Matching a minibinder to an arginine- and hydroxyl-rich face of an ArsR-type HTH domain

The target is an HTH arsR-type domain-containing protein from Actinomycetes, a family best known for DNA-binding transcription regulators. The chemical problem is a mixed surface: several arginines, a run of serine, threonine and tyrosine hydroxyls, an aspartate at the edge, and only a little exposed grease. What should a 66-residue helical minibinder present to it: charge, polar groups or hydrophobic bulk? Everything said here about binding comes from computed structures, not from laboratory measurement.

Target sequence: MVRGSDTDLPSTPDVLRALGDPVRWEIVRQLAGVGELACGRLEETLPISKSTISYHARILSRAGLLSVRKEGRNHFYTLRRDTLRGLIAELAEVAPPHRATAAANRTTAPPTVDGATELPTW

Starting binder: SSAKERAKEIARELEEKGKTDLAEDLLKKIEELEEAAKEFDDDDSEDLEEVYEMVAEEYEEKLNKN

A model of the two together, with the target as the first chain:
């Protein structure tokens, strides 16, 4: 029976449980676009109080999905992308990607890039 | 939870001291937390207790101000 330090690592079910809430998913989406986000900025975009945001952030932090940095009374959140990559790897073991998809992810250029350099903006 | 009940008690004391706006603000936060926890069946988690404790401490400071 394994004991000790490995009991603190988030499990795939723990990560999935933390992501399975619409508010927590939206927090993750907003963090994905930035390096660090103040709790006050989340308060501007979510229809919930700062205290409820803190509750959701603690759940995400316990699942290893975000880090919290405190500066006085201000909380700043950063997405732990390594946890998400770990989840993606676990899911790929259950449902492996198609070979063509894996090859496309390794290439440096998408197959439709041409001399125009842009895609339709609509 | 014990921190949730403490927060509710602080709200009642705020009303008794005539700080009605603060009491309403605190009760709103308690209700929001209850709804969030209910959606997840998470009424007694350690995370929720810690958040209620932070809320209670904040409003207790406001209660003790004149």
């Amino acid at each position: 029976m394994v004991r000790g330090s490995d009991t603190d690592l988030p499990s795939t079910p723990d990560v999935l449980r933390a992501l399975g809430d619409p508010v927590r998913w939206e927090i993750v989406r907003q963090l994905a676009g930035v390096g660090e986000l103040a709790c006050g900025r989340l308060e501007e975009t979510l229809p919930i109080s700062k205290s409820t945001i803190s509750y959701h952030a603690r759940i995400l932090s316990r699942a290893g999905l975000l880090s919290v940095r405190k500066e006085g009374r201000n909380h700043f959140y950063t997405l732990r992308r390594d946890t998400l990559r770990g989840l993606i790897a676990e899911l790929a073991e259950v449902a492996p990607p198609h070979r063509a998809t894996a090859a496309a992810n390794r290439t440096t250029a998408p197959p439709t890039v041409d001399g125009a350099t842009e895609l339709p903006t609509w | 939870s014990s921190a949730k009940e403490r927060a509710k008690e602080i709200a009642r004391e705020l009303e008794e001291k005539g700080k009605t706006d603060l009491a309403e603000d605190l009760l709103k936060k308690i209700e929001e937390l209850e709804e969030a926890a209910k959606e997840f069946d998470d009424d007694d988690s350690e995370d929720l207790e810690e958040v209620y404790e932070m809320v209670a401490e904040e409003y207790e400071e406001k209660l003790n101000k004149n």

On the target, R24, S51, T52, S54, Y55, H56, R58, I59 and R62 lie in helices, H75 in a strand, and D21, P47, I48, S49 and R73 in loops. The starting binder had no reliably predicted placement on this surface, so its contacts could not be described. Each variant below is compared with the baseline, meaning the best design up to that point.

1. The replacements were K29L+A37N, both on binder helix 2. One swaps a positive charge for a greasy side chain, the other a small side chain for a polar amide. What K29 and A37 touched was unknown. The variant scored below the baseline in the prediction, and the starting design was kept. No dependable placement emerged for the new residues either, so the contacts offer no explanation.

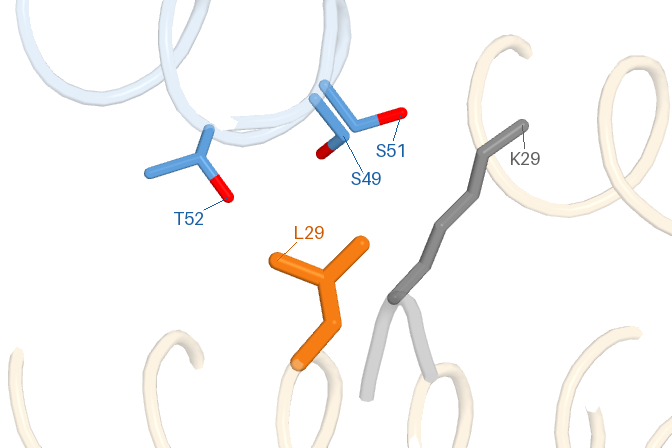
Close-up of K29L, with the old side chain gray, the new one orange and target residues S49, S51 and T52 blue. In every panel, a dashed line is a polar contact in that particular model; the text follows the consensus of the predictions, so the two can differ.

2. Next came L33M+A36V, also on helix 2, exchanging one hydrophobic residue for another at each position. The old contacts were again undefined. The predicted effect was negative, and neither replacement was carried forward. With no trustworthy interface before or after, the cause stays open.

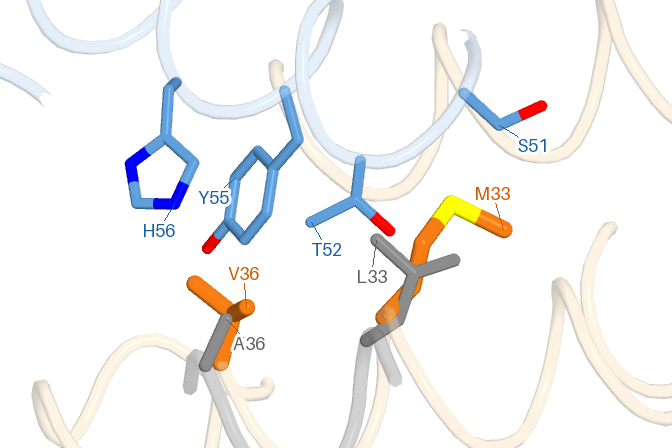
Close-up of A36V and L33M, with target residues S51, T52, Y55 and H56.

3. This variant combined D47E+M54E+V55L on binder helix 3: a longer acid, a new acid in place of a thioether, and a slightly larger aliphatic. It was predicted to improve binding, and all three replacements entered the baseline. A defined interface now appeared. E47 lay against the target's Y55, R58, I59 and R62 and formed a salt bridge with R62; E54 formed one with R58; L55 only grazed S51. Acids facing arginines probably helped, though the three replacements were not separated.

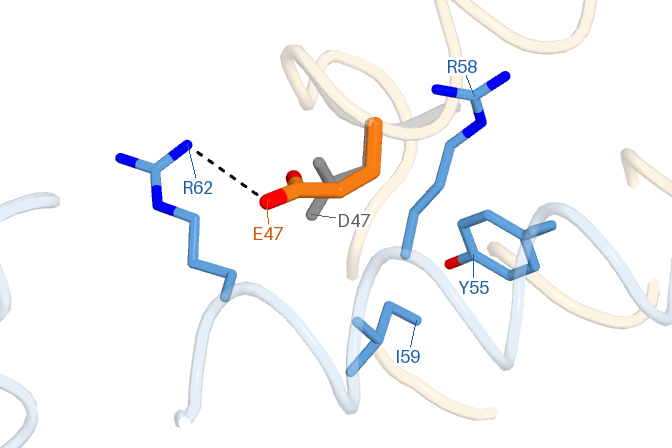
Close-up of D47E, with target residues Y55, R58, I59 and R62.

4. The replacements were F40D+D44Q, at the end of helix 2 and in the loop after it. F40 had rested against the target's R17, R24 and I59, while D44 had no lasting contact. The variant scored far above the baseline in the prediction, and both replacements were kept. D40 made a salt bridge with the target's R24 and a hydrogen bond to Y55, despite sitting near the like-charged D21. Q44 still touched nothing steadily, so the gain plausibly came from the new charge pairing at position 40, but the pair was not split.

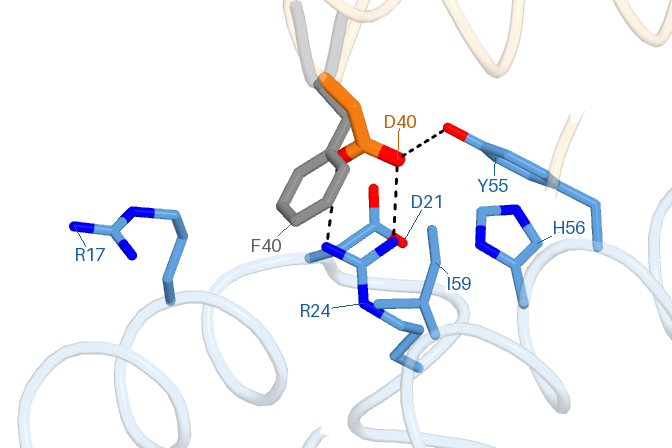
Close-up of F40D, with target residues R17, D21, R24, Y55, H56 and I59.

5. E32L+D40E+V51L changed three residues with established contacts. On helix 2, E32 met the target's I48, S49 and T52, with hydrogen bonds to S49 (backbone included) and T52, and D40 held R24 and Y55. On helix 3, V51 lay against S51, S54 and Y55. Binding was predicted to be greatly impaired, and the baseline stood. The defined placement vanished. Leucine cannot replace the hydrogen bonds of E32, which may have contributed, but three simultaneous changes prevent a firm assignment.

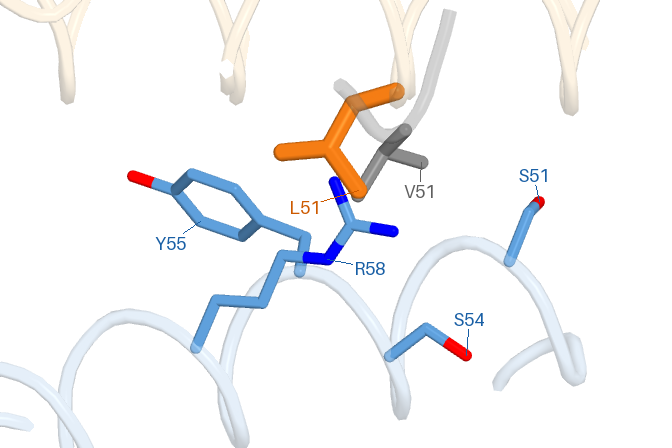
Close-up of V51L, with target residues S51, S54, Y55 and R58.

6. Here D42N+E50Q+L55F were tested together. Loop residue D42 hydrogen-bonded to the target's Y55, E50 formed a salt bridge with R58, and L55 made slight contact with S51. The predicted effect was strongly negative, so the baseline was unchanged. N42 lost its steady contact; Q50 kept a hydrogen bond to R58 but not the salt bridge; F55 covered S51 more fully. The loss of acidic charge near an arginine is a reasonable suspect, not an isolated cause.

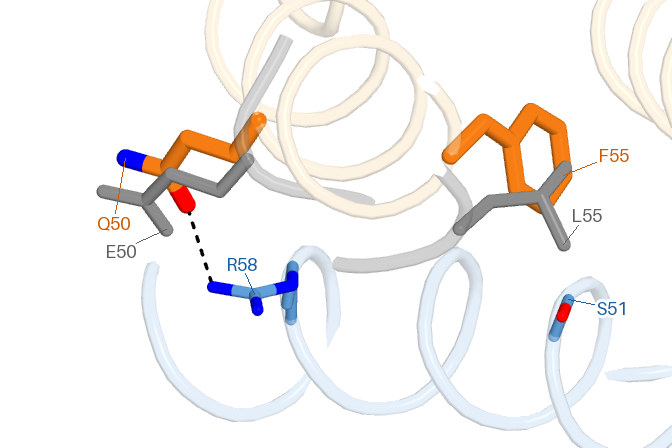
Close-up of E50Q and L55F, with target residues S51 and R58.

7. L33E+D42N put an acid where helix 2 had a leucine and repeated the loop change. L33 had nestled against the target's S51, T52 and Y55, while D42 hydrogen-bonded to Y55. This variant, too, was predicted to weaken binding by a wide margin and was not adopted. No dependable interface remained. Placing a charge in a hydrophobic contact is a likely contributor, although D42N was present as well.

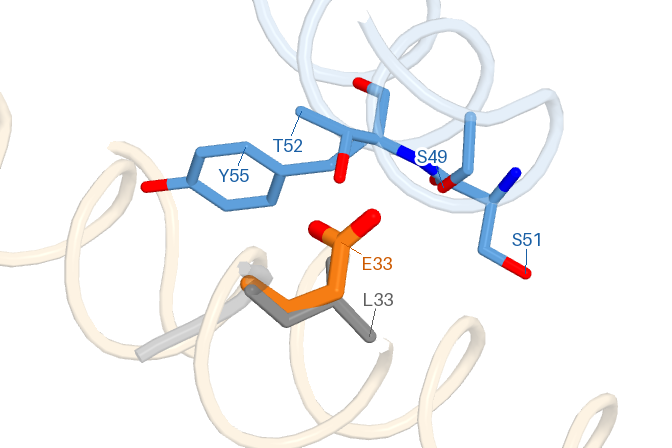
Close-up of L33E, the variant laid onto the earlier design's pose, with target residues S49, S51, T52 and Y55.

8. D40R+L48Y reversed a charge on helix 2 and introduced an aromatic residue on helix 3. D40 had paired with the target's R24 and Y55; L48 had rested on Y55. The prediction placed the variant far below the baseline, which was retained. The binder moved: R40 ended up beside the like-charged R62, Y48 leaned on R58, and binder E54 paired with the target's K50. Arginine could not reproduce the salt bridge to R24, a plausible part of the loss.

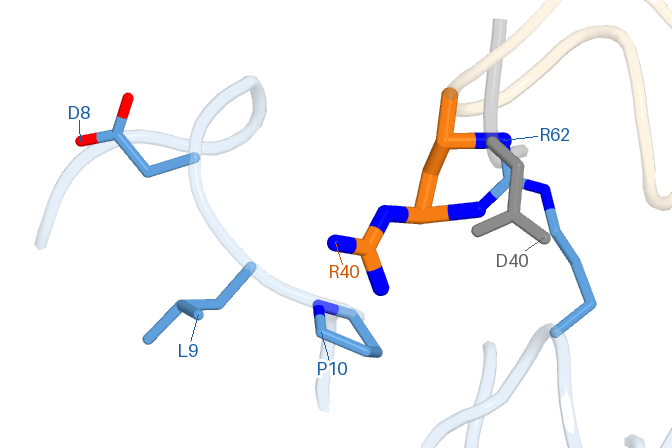
Close-up of D40R, the old binder laid onto the new pose, with target residues D8, L9, P10 and R62.

9. E47Q+E54V removed two negative charges from helix 3. E47 had contacted the target's R58, I59 and R62, with a salt bridge to R62, and E54 had a salt bridge with R58. The variant was predicted to impair binding, so neither replacement was kept. In a displaced pose, Q47 hydrogen-bonded to R58, V54 sat against S51, and binder D40 paired with R62. Giving up acids opposite arginines fits the decline, but does not apportion it.

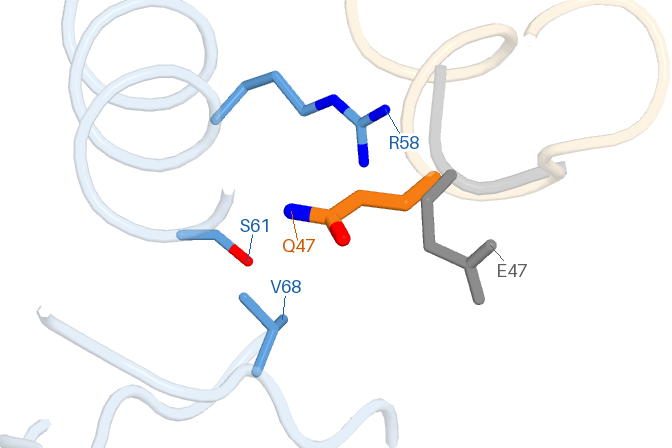
Close-up of E47Q, the old binder laid onto the new pose, with target residues R58, S61 and V68.

10. A36L+E47Q joined a bulkier helix 2 side chain to the same amide replacement on helix 3. A36 had sat close against the target's Y55; E47 had its salt bridge with R62. Again the variant scored below the baseline in the prediction and was dropped. The binder shifted, with L36 now against I59 and R62, and Q47 against R58 with a hydrogen bond. The lost charge on residue 47 may matter, yet the extra bulk at 36 could equally have contributed.

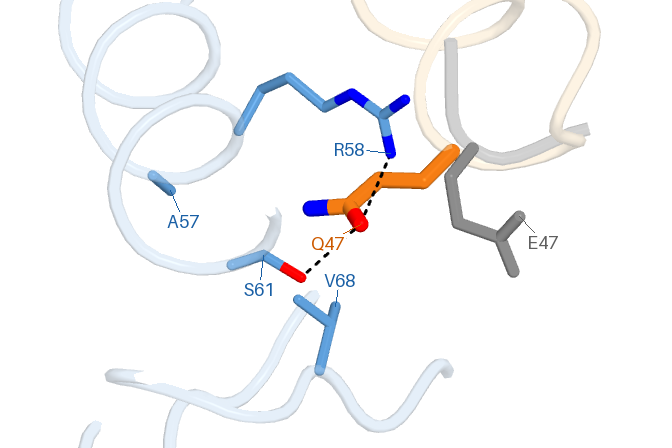
Close-up of E47Q, the old binder laid onto the new pose, with target residues A57, R58, S61 and V68.

11. K29Q+E46P changed helix 2 and the beginning of helix 3. K29 had only skimmed the target's S49, and E46 had no steady contact. Binding was predicted to be strengthened, and both replacements joined the baseline. Q29 lay against S49 and hydrogen-bonded to S51, while P46 still made no lasting contact. A polar amide suits these serines, which may explain some of the gain; any contribution from proline is not visible in the contacts.

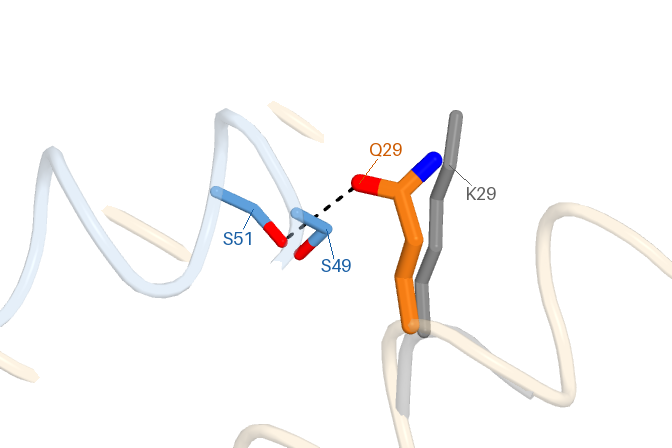
Close-up of K29Q, with target residues S49 and S51.

12. A36L+E50L placed leucines on both helices. A36 touched the target's Y55, and E50 had its salt bridge with R58. The predicted effect was strongly negative, leaving the baseline in place. L36 still met Y55, and L50 still lay against R58 but without the salt bridge. Nearby, binder E32 lost its contacts with I48 and T52, and L33 lost Y55. Missing charge at position 50 is one likely factor; added bulk at position 36 is another.

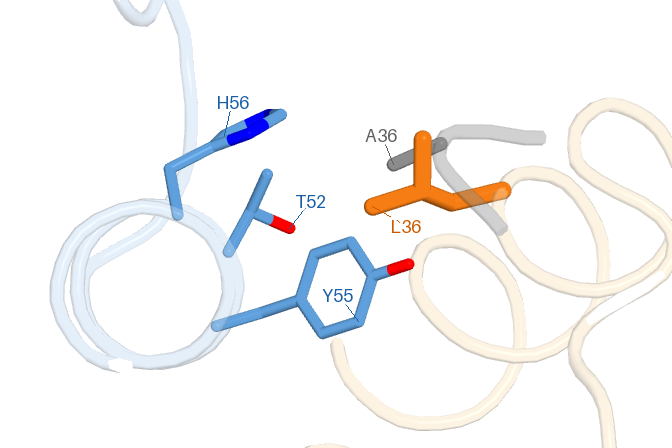
Close-up of A36L, with target residues T52, Y55 and H56.

13. L33E+E47K put an acid on helix 2 and reversed a charge on helix 3. L33 had covered the target's S51, T52 and Y55, and E47 had paired with R62. The variant was predicted to bind far less well and was rejected. The interface could no longer be placed with confidence. Lysine would be expected to repel the arginines that E47 attracted, but L33E may have been just as damaging.

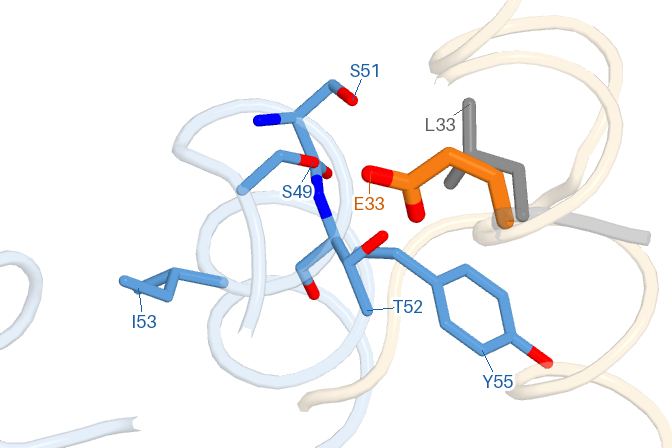
Close-up of L33E, the variant laid onto the earlier design's pose, with target residues S49, S51, T52, I53 and Y55.

14. E32L+D40N removed two acids from helix 2. E32 had hydrogen-bonded to the target's S49 and T52, and D40 had held R24 and Y55. The prediction fell far below the baseline, which did not change. L32 made only a glancing contact with T52, and N40 kept a hydrogen bond to R24 without the salt bridge. Both losses of polar or charged interaction fit the result; their shares are unknown.

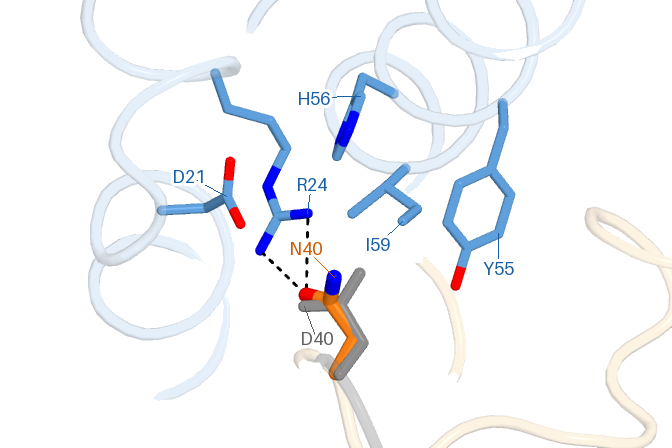
Close-up of D40N, with target residues D21, R24, Y55, H56 and I59.

15. E32A+E58A trimmed one acid on each helix. E32 had its hydrogen bonds to the target's S49 and T52, whereas E58 merely brushed R73. Binding was predicted to weaken greatly, so both glutamates stayed. A32 retained only faint contact with S49 and T52, and A58 had none that lasted. Since E58 had contributed so little contact, the loss of hydrogen bonding at position 32 is the likelier main cause.

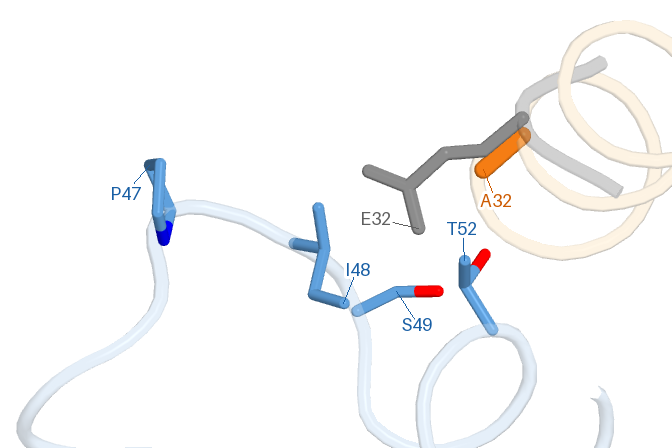
Close-up of E32A, with target residues P47, I48, S49 and T52.

16. D40E+E54D exchanged acid for acid at two positions. D40 had engaged the target's R24 and Y55, and E54 had a salt bridge with R58. The variant scored level with the baseline in the prediction, and the baseline was retained. Both salt bridges survived, E40 lay against Y55 instead of hydrogen-bonding to it, and D42 lost some contact there. Preserved charge probably accounts for the near-neutral outcome.

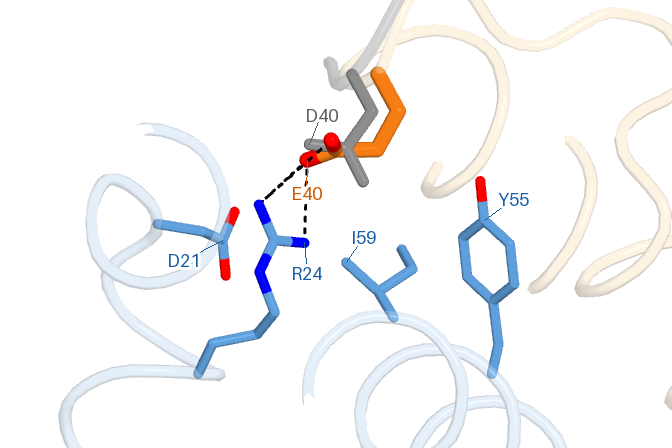
Close-up of D40E, with target residues D21, R24, Y55 and I59.

17. E32Y+D40W replaced two helix 2 acids with aromatics. E32 had bonded to the target's S49 and T52, and D40 to R24 and Y55. The variant was predicted to impair binding severely and was not carried forward. In a shifted pose, Y32 had no steady contact, while W40 lay against R17, A18 and I59. The new aromatic surface apparently did not compensate for the lost polar and charged contacts.

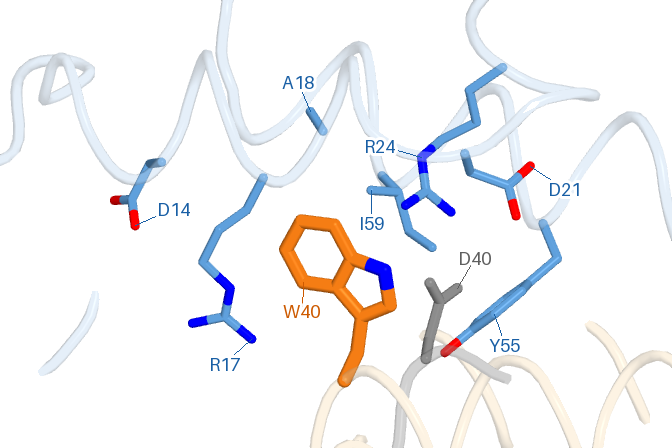
Close-up of D40W, with target residues D14, R17, A18, D21, R24, Y55 and I59.

The best design was therefore the baseline set by K29Q+E46P, which also carries D47E, M54E, V55L, F40D and D44Q. It was predicted to be far better than the starting binder, with a confidently modelled interface.

Final binder: SSAKERAKEIARELEEKGKTDLAEDLLKQIEELEEAAKEDDDDQSPELEEVYEELAEEYEEKLNKN

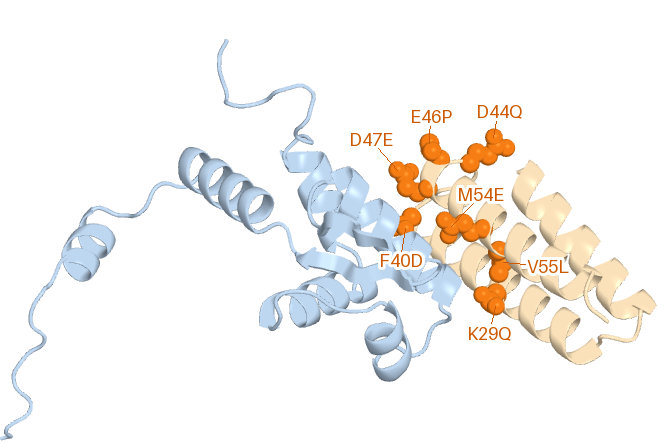
The whole final complex, with the target pale blue, the binder pale orange, and the side chains that differ from the start shown as orange spheres.

What this target wants, as far as the predictions favor anything, is acids aimed at its arginines, polar groups at its hydroxyls, and a small hydrophobic center. Binder position 40 should carry an acid for R24: aspartate and glutamate were about equivalent, while amide, arginine and aromatic versions all fared worse in combination with other changes. Positions 47, 50 and 54 also favor acids, facing R58 and R62; at 54, aspartate appeared to serve as well as glutamate. Position 32 favors glutamate for S49 and T52, since leucine, alanine and tyrosine all accompanied large predicted losses. Glutamine looks suitable at 29, near S49 and S51, though its gain arrived together with E46P.

Position 33 should stay hydrophobic, and leucine is the safest choice. Position 36 seems best left as a small alanine beside Y55, and D42 is worth keeping for its hydrogen bond to Y55, but neither was tested alone. The things to avoid are positive charge facing the arginines, an acid at position 33, and trading charged or hydrogen-bonding residues for grease simply to gain contact area.